# Self-Study: A Minibinder Against a DUF2069 Domain-Containing Protein

The target is a DUF2069 domain-containing protein from Aeromonadaceae.

Target sequence: MTTALARKLALTGYLGLIAWVALWHGVLSPHPELGAGFMLTMWLPWLFIPMPGMLRGNPYTHAWAVFLIMPYFLHSLTLLWVDEGERWLALVELLLATTMFIGNSYYAKLRGRELGLSIRKKKKD

Starting binder, the first reference: GLLREAMREQARIQKAYLRMLRRRAEEKSPEFARFIDELLDLEDRMLEIGIEAVEVEFEAERWRRRRGRPPPPELRERMRRIMELIEELLQ

Every structure and outcome below is computed by a structure prediction model; none has been tested in the laboratory.

## Mutant 1

Four edits are made to the reference. In helix 1, p.Gln10Leu replaces a side chain that hydrogen-bonds to the target's backbone at Thr41 and Met42 and touches Met42 and Trp46. In helix 2, p.Glu43Ala removes contacts with Met70 and Pro71, and p.Val54Ala trims a residue resting on Ile49 and Trp64. In helix 3, p.Leu90Val shortens a neighbor of Phe67. What happens to predicted affinity?

Result: It is essentially unchanged, so the reference stays. Leu10 loses the hydrogen bonds but reaches Pro45 and Trp46. Ala54 keeps Trp64, while Ala43 and Val90 have little contact. Perhaps new nonpolar contact offsets the lost polar bonds, though four joint edits cannot show this.

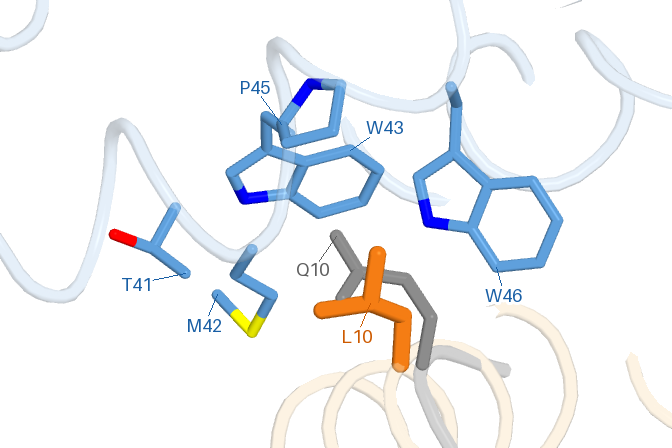
Close-up of p.Gln10Leu, with the old side chain gray, the new one orange, and target residues Thr41, Met42, Trp43, Pro45 and Trp46 blue. Each close-up shows one of several predicted models, with close polar atoms joined by dashes; only those that persist from model to model count as bonds in the text.

## Mutant 2

Now p.Leu21Phe enlarges a helix 1 residue that sits on the target's Thr78 and Leu79. With it come p.Leu40Met, at a helix 2 position touching Leu74, and p.Leu89Ala, at a helix 3 position just brushing Phe67. Does the larger aromatic ring help?

Result: The mutant comes out behind in the prediction, and the reference stays. Phe21 keeps its contacts and adds Val82, and Met40 still meets Leu74, but Ala89 touches nothing steadily. Nearby, Lys28 loses its hydrogen bond to the backbone of Val82, so extra size at 21 may disturb its surroundings.

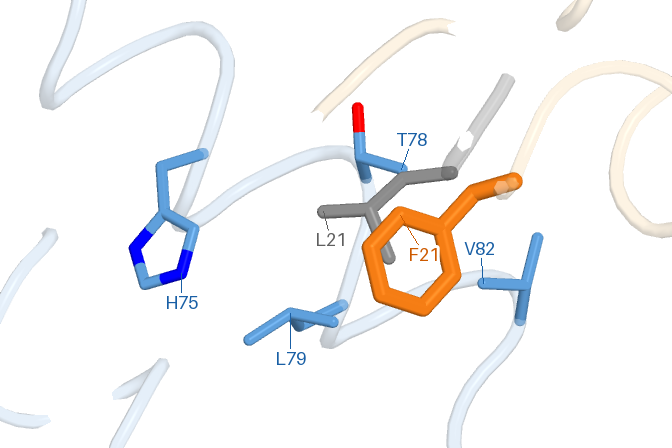
Close-up of p.Leu21Phe with target residues His75, Thr78, Leu79 and Val82.

## Mutant 3

Two edits fall in helix 1: p.Ile13Val, where Ile touches Met42, and p.Ala25Leu, where Ala lies at the edge of Thr78 and Val82. Two fall in helix 3: p.Ile86Thr, where Ile contacts Ala63, Trp64 and Phe67, and p.Glu87Thr, where Glu is only marginally near Ser118 and Ile119. Can a polar residue serve at 86?

Result: This combination is computed to be strongly unfavorable, so the reference stays. Val13 and Leu25 actually gain contacts. Thr86 hydrogen-bonds to the backbone of Ala63 but gives up Trp64 and Phe67, a likely cost because a small polar side chain covers aromatic rings poorly. Thr87 has no steady contact.

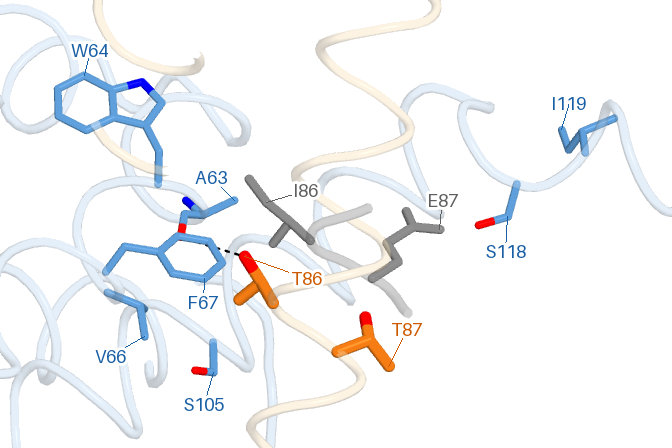
Close-up of p.Ile86Thr and p.Glu87Thr with target residues Ala63, Trp64, Val66, Phe67, Ser105, Ser118 and Ile119.

## Mutant 4

Here p.Ala53Val adds bulk in helix 2, where Ala touches Trp64. The same helix takes p.Phe35Leu, at a position scarcely reaching Leu77, and helix 3 takes p.Leu89Tyr, at the edge of Phe67. Is there room for more side chain?

Result: Predicted affinity decreases by a large margin; the reference stays. Val53 still meets Trp64 and Tyr89 now contacts Phe67, while Leu35 touches nothing steadily. However, the unedited Glu57 loses contact with Thr61 and Trp64, including its hydrogen bond to Trp64. The bulkier residue at 53 may crowd it.

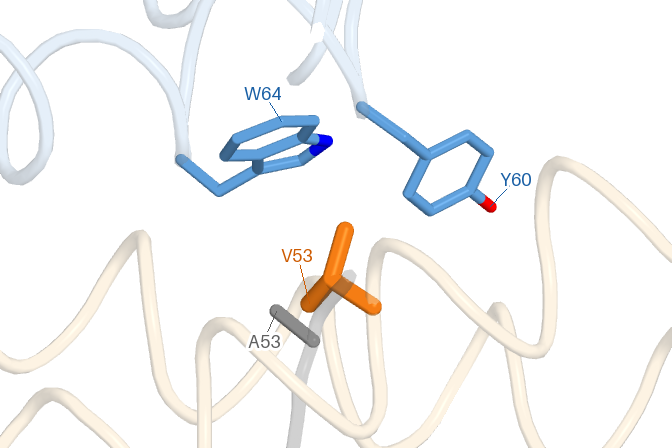
Close-up of p.Ala53Val with target residues Tyr60 and Trp64.

## Mutant 5

Position 53 returns, this time as p.Ala53Leu, again replacing a small contact with Trp64. Beside it, p.Glu57Asp shortens an acid that hydrogen-bonds to Thr61 and Trp64 and also touches Tyr60. The others are p.Ile13Val, beside Met42, and p.Ile82Ala, at the margin of Tyr60 in helix 3. Will the added contact pay?

Result: It does not in the prediction: the mutant comes out behind, and the reference stays. Leu53 reaches Tyr60, Trp64 and Phe67, and Asp57 keeps both hydrogen bonds but loses its packing against Thr61. Val13 adds Phe38; Ala82 remains marginal. The listed contacts do not explain the drop.

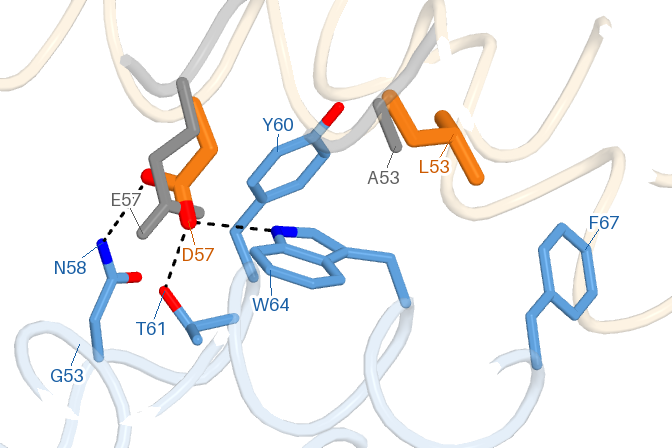
Close-up of p.Glu57Asp and p.Ala53Leu with target residues Gly53, Asn58, Tyr60, Thr61, Trp64 and Phe67.

## Mutant 6

The edit p.Ala53Leu is tried with different partners: p.Leu39Ile, at a helix 2 position on Leu74, and p.Ile82Gln, beside Tyr60. Can a new polar group at 82 change the picture?

Result: The mutant is computed to be far less favorable than the reference, which stays. Gln82 does hydrogen-bond to Tyr60, and Leu53 touches Tyr60 and Trp64 while its backbone hydrogen-bonds to Tyr60. Ile39 keeps Leu74. Ile49 loses Phe67 and Glu57 loses Thr61, so the gains may come at the neighbors' expense.

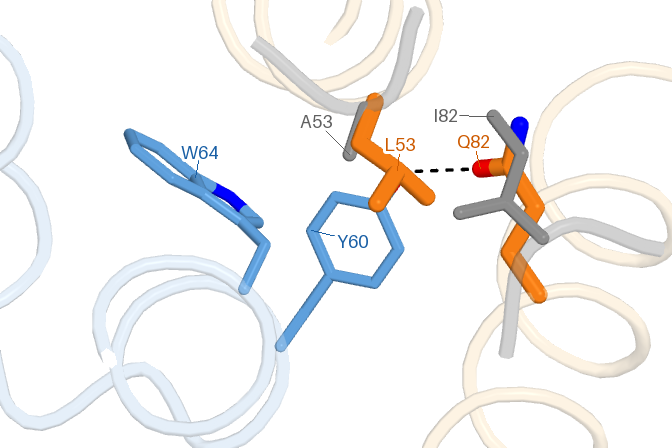
Close-up of p.Ala53Leu and p.Ile82Gln with target residues Tyr60 and Trp64.

## Mutant 7

Two helix 1 edits are paired. p.Gln14Thr replaces a side chain that hydrogen-bonds to the backbone of Met42 and lies against Trp43, Trp46 and Pro71. p.Arg24His replaces one resting on Val82. Is the shorter Thr enough?

Result: Predicted affinity decreases, and the reference stays. Thr14 retains Trp43 and Pro71 but loses the hydrogen bond and Trp46, probably because it is too short. His24 hardly meets Val82, so it may contribute to the loss.

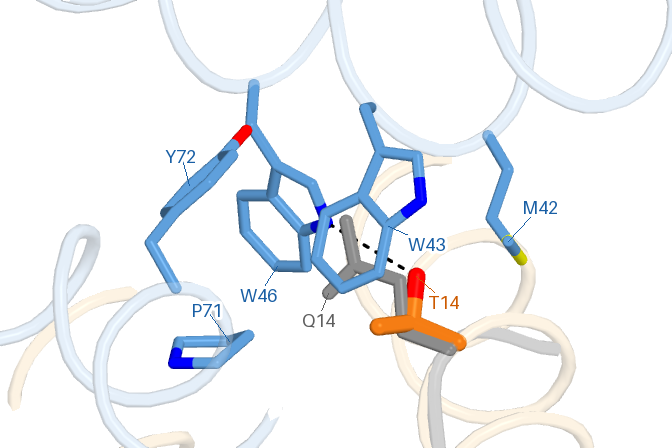
Close-up of p.Gln14Thr with target residues Met42, Trp43, Trp46, Pro71 and Tyr72.

## Mutant 8

In helix 1, p.Tyr17Glu replaces an aromatic residue surrounded by His31, Leu34, Met39, Met42, Trp43 and His75. Next to it, p.Leu18Gln replaces a nonpolar contact with Trp43, Pro71, Leu74 and His75. How well do polar groups suit this patch?

Result: The mutant comes out behind in the prediction; the reference stays. Glu17 keeps only Met42 and Gln18 only Leu74. A charged and a polar side chain are probably poor matches for these largely nonpolar surroundings, but the pair cannot be separated.

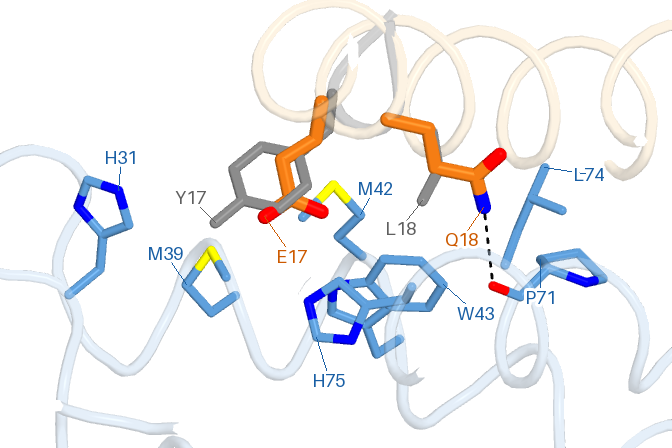
Close-up of p.Tyr17Glu and p.Leu18Gln with target residues His31, Met39, Met42, Trp43, Pro71, Leu74 and His75.

## Mutant 9

Both edits introduce Met. p.Leu40Met changes a helix 2 contact with Leu74, and p.Ile86Met changes a helix 3 contact with Ala63, Trp64 and Phe67. Does swapping one nonpolar side chain for another matter?

Result: The mutant comes out ahead in the prediction and becomes the new reference, carrying both edits. Met40 and Met86 touch the same target residues as before. Met7 gains Leu68, while Gln14 loses Pro71 and Phe32 loses Leu77, so contacts alone do not explain the improvement.

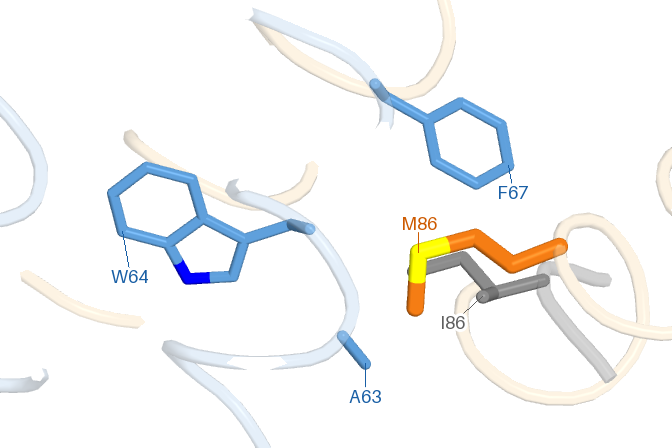
Close-up of p.Ile86Met with target residues Ala63, Trp64 and Phe67.

## Mutant 10

From this new reference, p.Glu57Met replaces the acid that bonds to Thr61 and Trp64 and touches Tyr60. Also in helix 2 are p.Leu39Met, on Leu74, and p.Ile49Val, on Phe67. At the chain end, p.Gln91Glu alters a residue without steady contact. Can Met replace Glu at 57?

Result: Predicted affinity decreases sharply, and the reference stays. Met57 still touches Tyr60, Thr61 and Trp64 but cannot replace the hydrogen bonds, a plausible part of the loss. Met39 and Val49 keep their contacts, and Glu91 makes none.

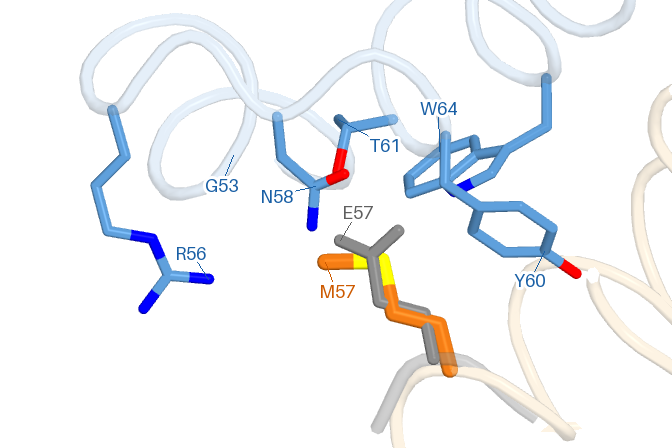
Close-up of p.Glu57Met with target residues Gly53, Arg56, Asn58, Tyr60, Thr61 and Trp64.

## Mutant 11

All three edits lie in helix 1. p.Ala25Val enlarges a residue at the fringe of Thr78 and Val82, whereas p.Leu2Pro and p.Glu5Asp change positions with no steady target contact. Is a modest increase in size useful?

Result: Yes, as a set: the mutant is computed to be favorable and becomes the reference with all three edits. Val25 now packs against Thr78 and Val82, which may help because it adds nonpolar surface. Pro2 and Asp5 remain without contact, and their share is unknown.

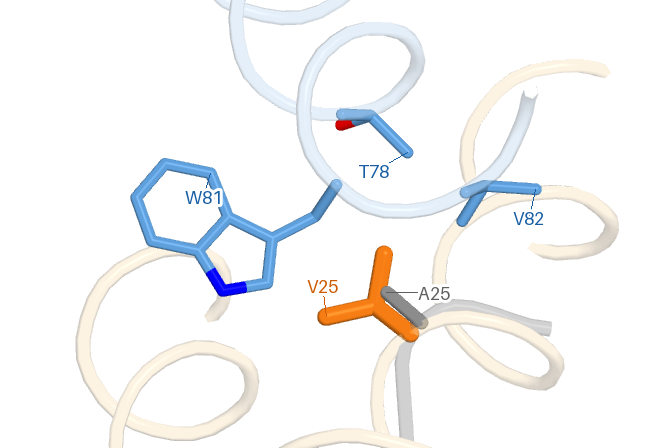
Close-up of p.Ala25Val with target residues Thr78, Trp81 and Val82.

## Mutant 12

Two helix 2 acids become bases. p.Glu43Arg replaces a residue touching Met70, Pro71 and Leu74; p.Glu57Arg replaces the partner of Thr61 and Trp64. What does reversing the charge do?

Result: The mutant falls behind the reference in the prediction, so the reference stays. Arg43 keeps all three contacts. Arg57 retains Trp64 but loses the hydrogen bonds and lies close to the target's Arg56, where like charges probably repel.

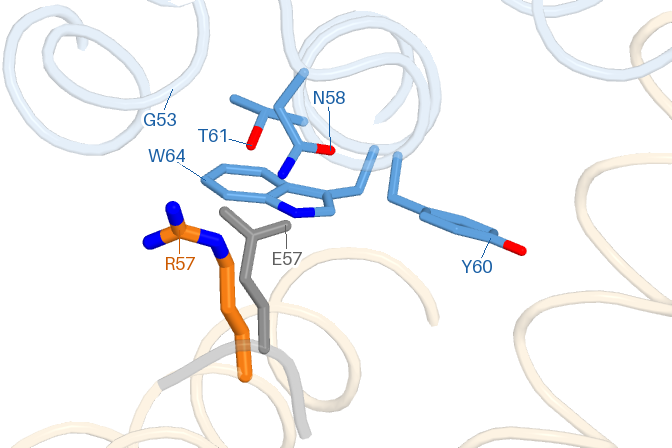
Close-up of p.Glu57Arg with target residues Gly53, Asn58, Tyr60, Thr61 and Trp64.

## Mutant 13

Three contact positions change. p.Tyr17Glu again removes the ring among His31, Leu34, Met39, Met42 and His75. p.Arg24Trp changes a neighbor of Val82, and p.Glu57Gly removes the side chain bonded to Thr61 and Trp64. Which contacts survive?

Result: Few do, and the mutant is computed to be strongly unfavorable; the reference stays. Glu17 hydrogen-bonds to Trp43 but loses its former contacts. Trp24 keeps Val82, while Gly57 is only marginally near Tyr60. Lost aromatic surface and lost hydrogen bonding are both plausible causes.

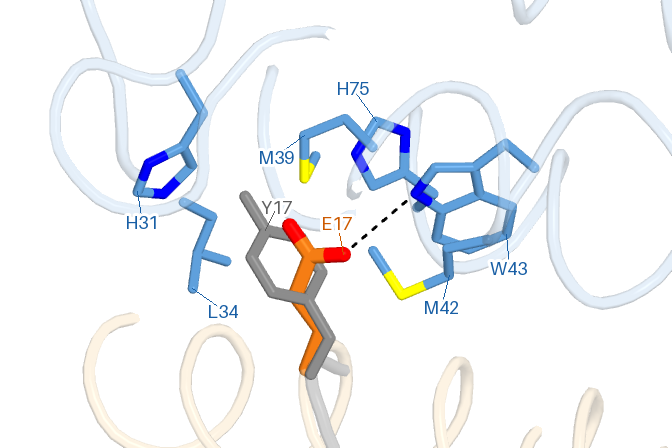
Close-up of p.Tyr17Glu with target residues His31, Leu34, Met39, Met42, Trp43 and His75.

## Mutant 14

Four nonpolar helix 2 residues are reshaped: p.Phe35Ile, without steady contact; p.Leu39Phe, on Met70 and Leu74; p.Met46Ile, on Phe67 and Met70; and p.Leu47Ile, on Trp46. Is being nonpolar sufficient?

Result: Not for this set, whose predicted affinity falls far below that of the reference, which stays. Phe39 loses Met70, but Ile46 keeps both contacts and Ile47 gains Pro71. Ile35 still touches nothing. The contacts do not account for so large a drop.

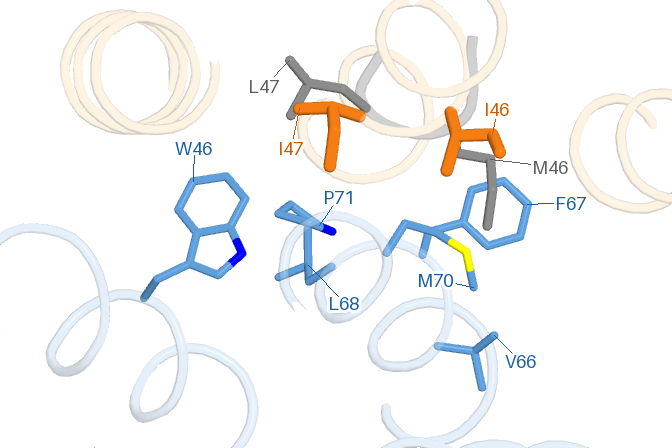
Close-up of p.Met46Ile and p.Leu47Ile with target residues Trp46, Val66, Phe67, Leu68, Met70 and Pro71.

## Mutant 15

In helix 1, p.Lys15Phe changes a residue without steady contact. In helix 2, p.Glu43Ala replaces a neighbor of Met70, Pro71 and Leu74, p.Val54Ala trims a contact with Ile49 and Trp64, and p.Glu55Ala alters another noncontacting position. What does exchanging two acids and a lysine for nonpolar residues do?

Result: The mutant comes out ahead in the prediction and becomes the reference with all four edits. Phe15 now touches Leu74, Ala43 keeps Met70, and Ala54 keeps Trp64; Ala55 makes no contact. Leu47 also gains Leu68 and Pro71. More nonpolar surface near Leu74 may help, but no single edit can take the credit.

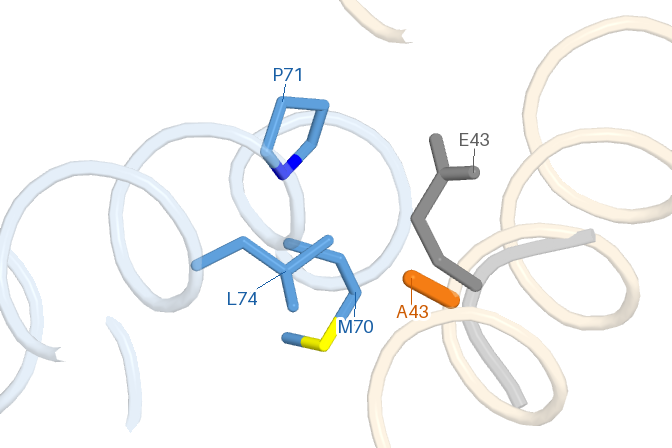
Close-up of p.Glu43Ala with target residues Met70, Pro71 and Leu74.

## Mutant 16

Two residues are shortened: p.Leu47Val, in helix 2 against Trp46, Leu68 and Pro71, and p.Met79Val, in helix 3 against Tyr60. Can the interface spare this bulk?

Result: The prediction says no: the mutant comes out behind, and the reference stays. Val47 loses Leu68, although Val79 keeps Tyr60. Met7 also loses Trp46 and Leu68. Smaller side chains probably leave this nonpolar region less well filled.

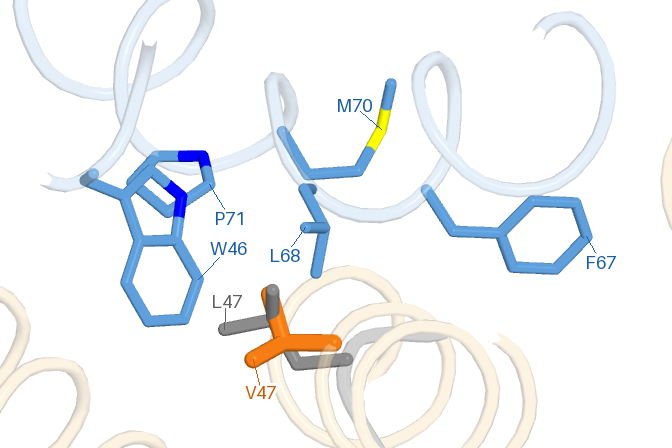
Close-up of p.Leu47Val with target residues Trp46, Phe67, Leu68, Met70 and Pro71.

## Mutant 17

Each edit adds a polar group: p.Ile13Thr, beside Met42 in helix 1; p.Ser29Asp, beside Trp81 in a loop; and p.Phe58Tyr, against Ile49 and Trp64 in helix 2. Do these groups find partners?

Result: Two do, yet predicted affinity is about level, and the reference stays. Asp29 hydrogen-bonds to Trp81, and Tyr58 to the backbone of Ile49, though Tyr58 loses its packing contacts. Thr13 touches Phe38 and Met42. Gains and losses may balance.

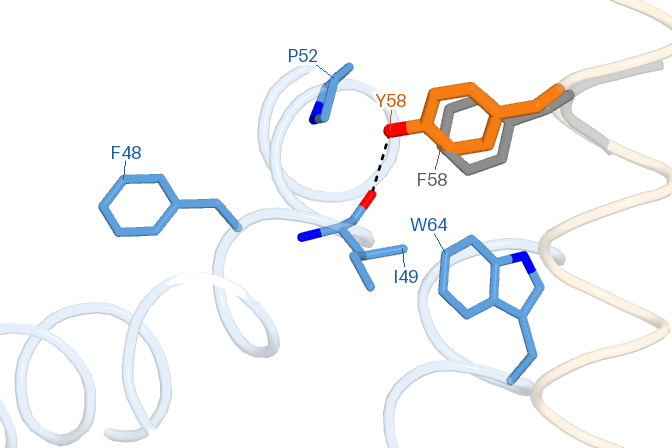
Close-up of p.Phe58Tyr with target residues Phe48, Ile49, Pro52 and Trp64.

## Mutant 18

In helix 2, p.Ala54Trp enlarges a contact with Trp64, and p.Glu57Tyr replaces the acid that bonds to Thr61 and Trp64 and touches Tyr60. In helix 3, p.Met83Asn alters a contact with Tyr60 and Ala63, and p.Glu84Gln one at the fringe of Lys121. Do large aromatic rings suit this surface?

Result: In this combination they are computed to be strongly unfavorable, and the reference stays. Trp54 adds Ile49, but Tyr57 exchanges its predecessor's hydrogen bonds for one to Asn58. Asn83 loses Ala63, and Gln84 has no steady contact. Large rings may fit poorly here.

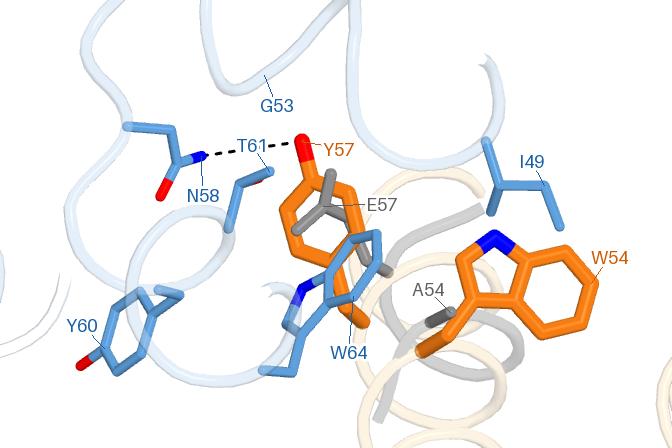
Close-up of p.Glu57Tyr and p.Ala54Trp with target residues Ile49, Gly53, Asn58, Tyr60, Thr61 and Trp64.

## Mutant 19

Two small helix 2 residues grow. p.Gly50Ile replaces a residue at the margin of Trp64, Phe67 and Leu68. p.Ala53Thr replaces one that touches Tyr60 and Trp64 and whose backbone hydrogen-bonds to Tyr60. Does filling in these positions help?

Result: Predicted affinity drops far below the reference, which stays. Ile50 packs against Phe67 and Leu68, but Thr53 keeps only Trp64 and the backbone hydrogen bond disappears. Added size may prevent the helix from sitting as closely.

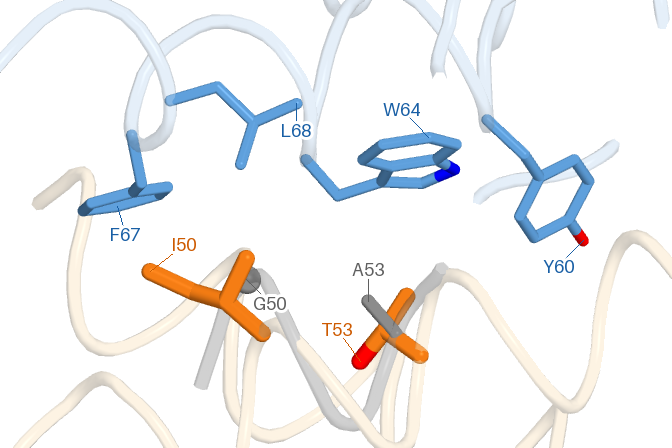
Close-up of p.Ala53Thr and p.Gly50Ile with target residues Tyr60, Trp64, Phe67 and Leu68.

## The Final Design

Mutant 15 is the overall best, with a predicted affinity far above that of the starting design.

Final sequence: GPLRDAMREQARIQFAYLRMLRRRVEEKSPEFARFIDELMDLADRMLEIGIEAAAVEFEAERWRRRRGRPPPPELRERMRRIMELMEELLQ

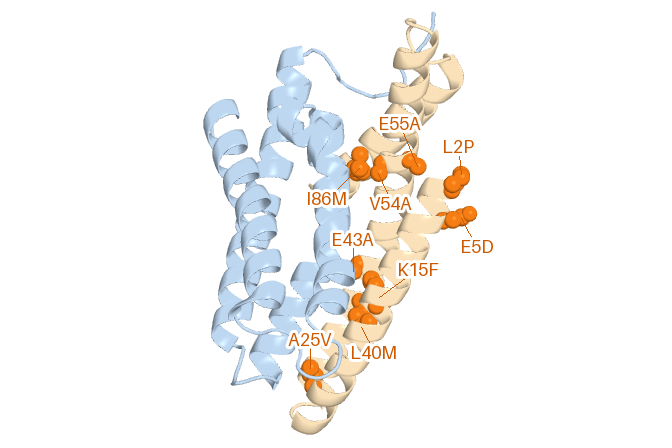
The whole final complex, with the target pale blue, the binder pale orange, and side chains that differ from the start shown as orange spheres.

## What This Target Wants From a Binder

The predictions favor a largely nonpolar binder surface with a few well-placed polar groups. In helix 1, Tyr17 and Leu18 suit the patch around the target's Met42, Trp43 and Leu74; both mutants with Glu at 17 come out behind. Gln14 appears useful for its reach and its hydrogen bond to Met42's backbone. At 25, Val appears in an improved set and the larger Leu in a poor one.

In helix 2, Glu57 is the clearest polar position: Asp, Met, Arg, Gly and Tyr all appear in mutants that fall behind, though never alone. Arg also brings like charge near the target's Arg56. Ala53 seems best left small, since Val, Leu and Thr all accompany losses. Ala is tolerated at 43 and 54, while Leu is favored at 39 and 47 over the alternatives tried.

In helix 3, position 86 favors a nonpolar side chain facing Ala63, Trp64 and Phe67: Met belongs to an improved pair, Thr to a much poorer set. The predictions advise against burying charge around 17, adding bulk at 53, or giving up Glu57's hydrogen bonds. A new contact is no guarantee of a gain, and because edits were always combined, these lessons remain tentative.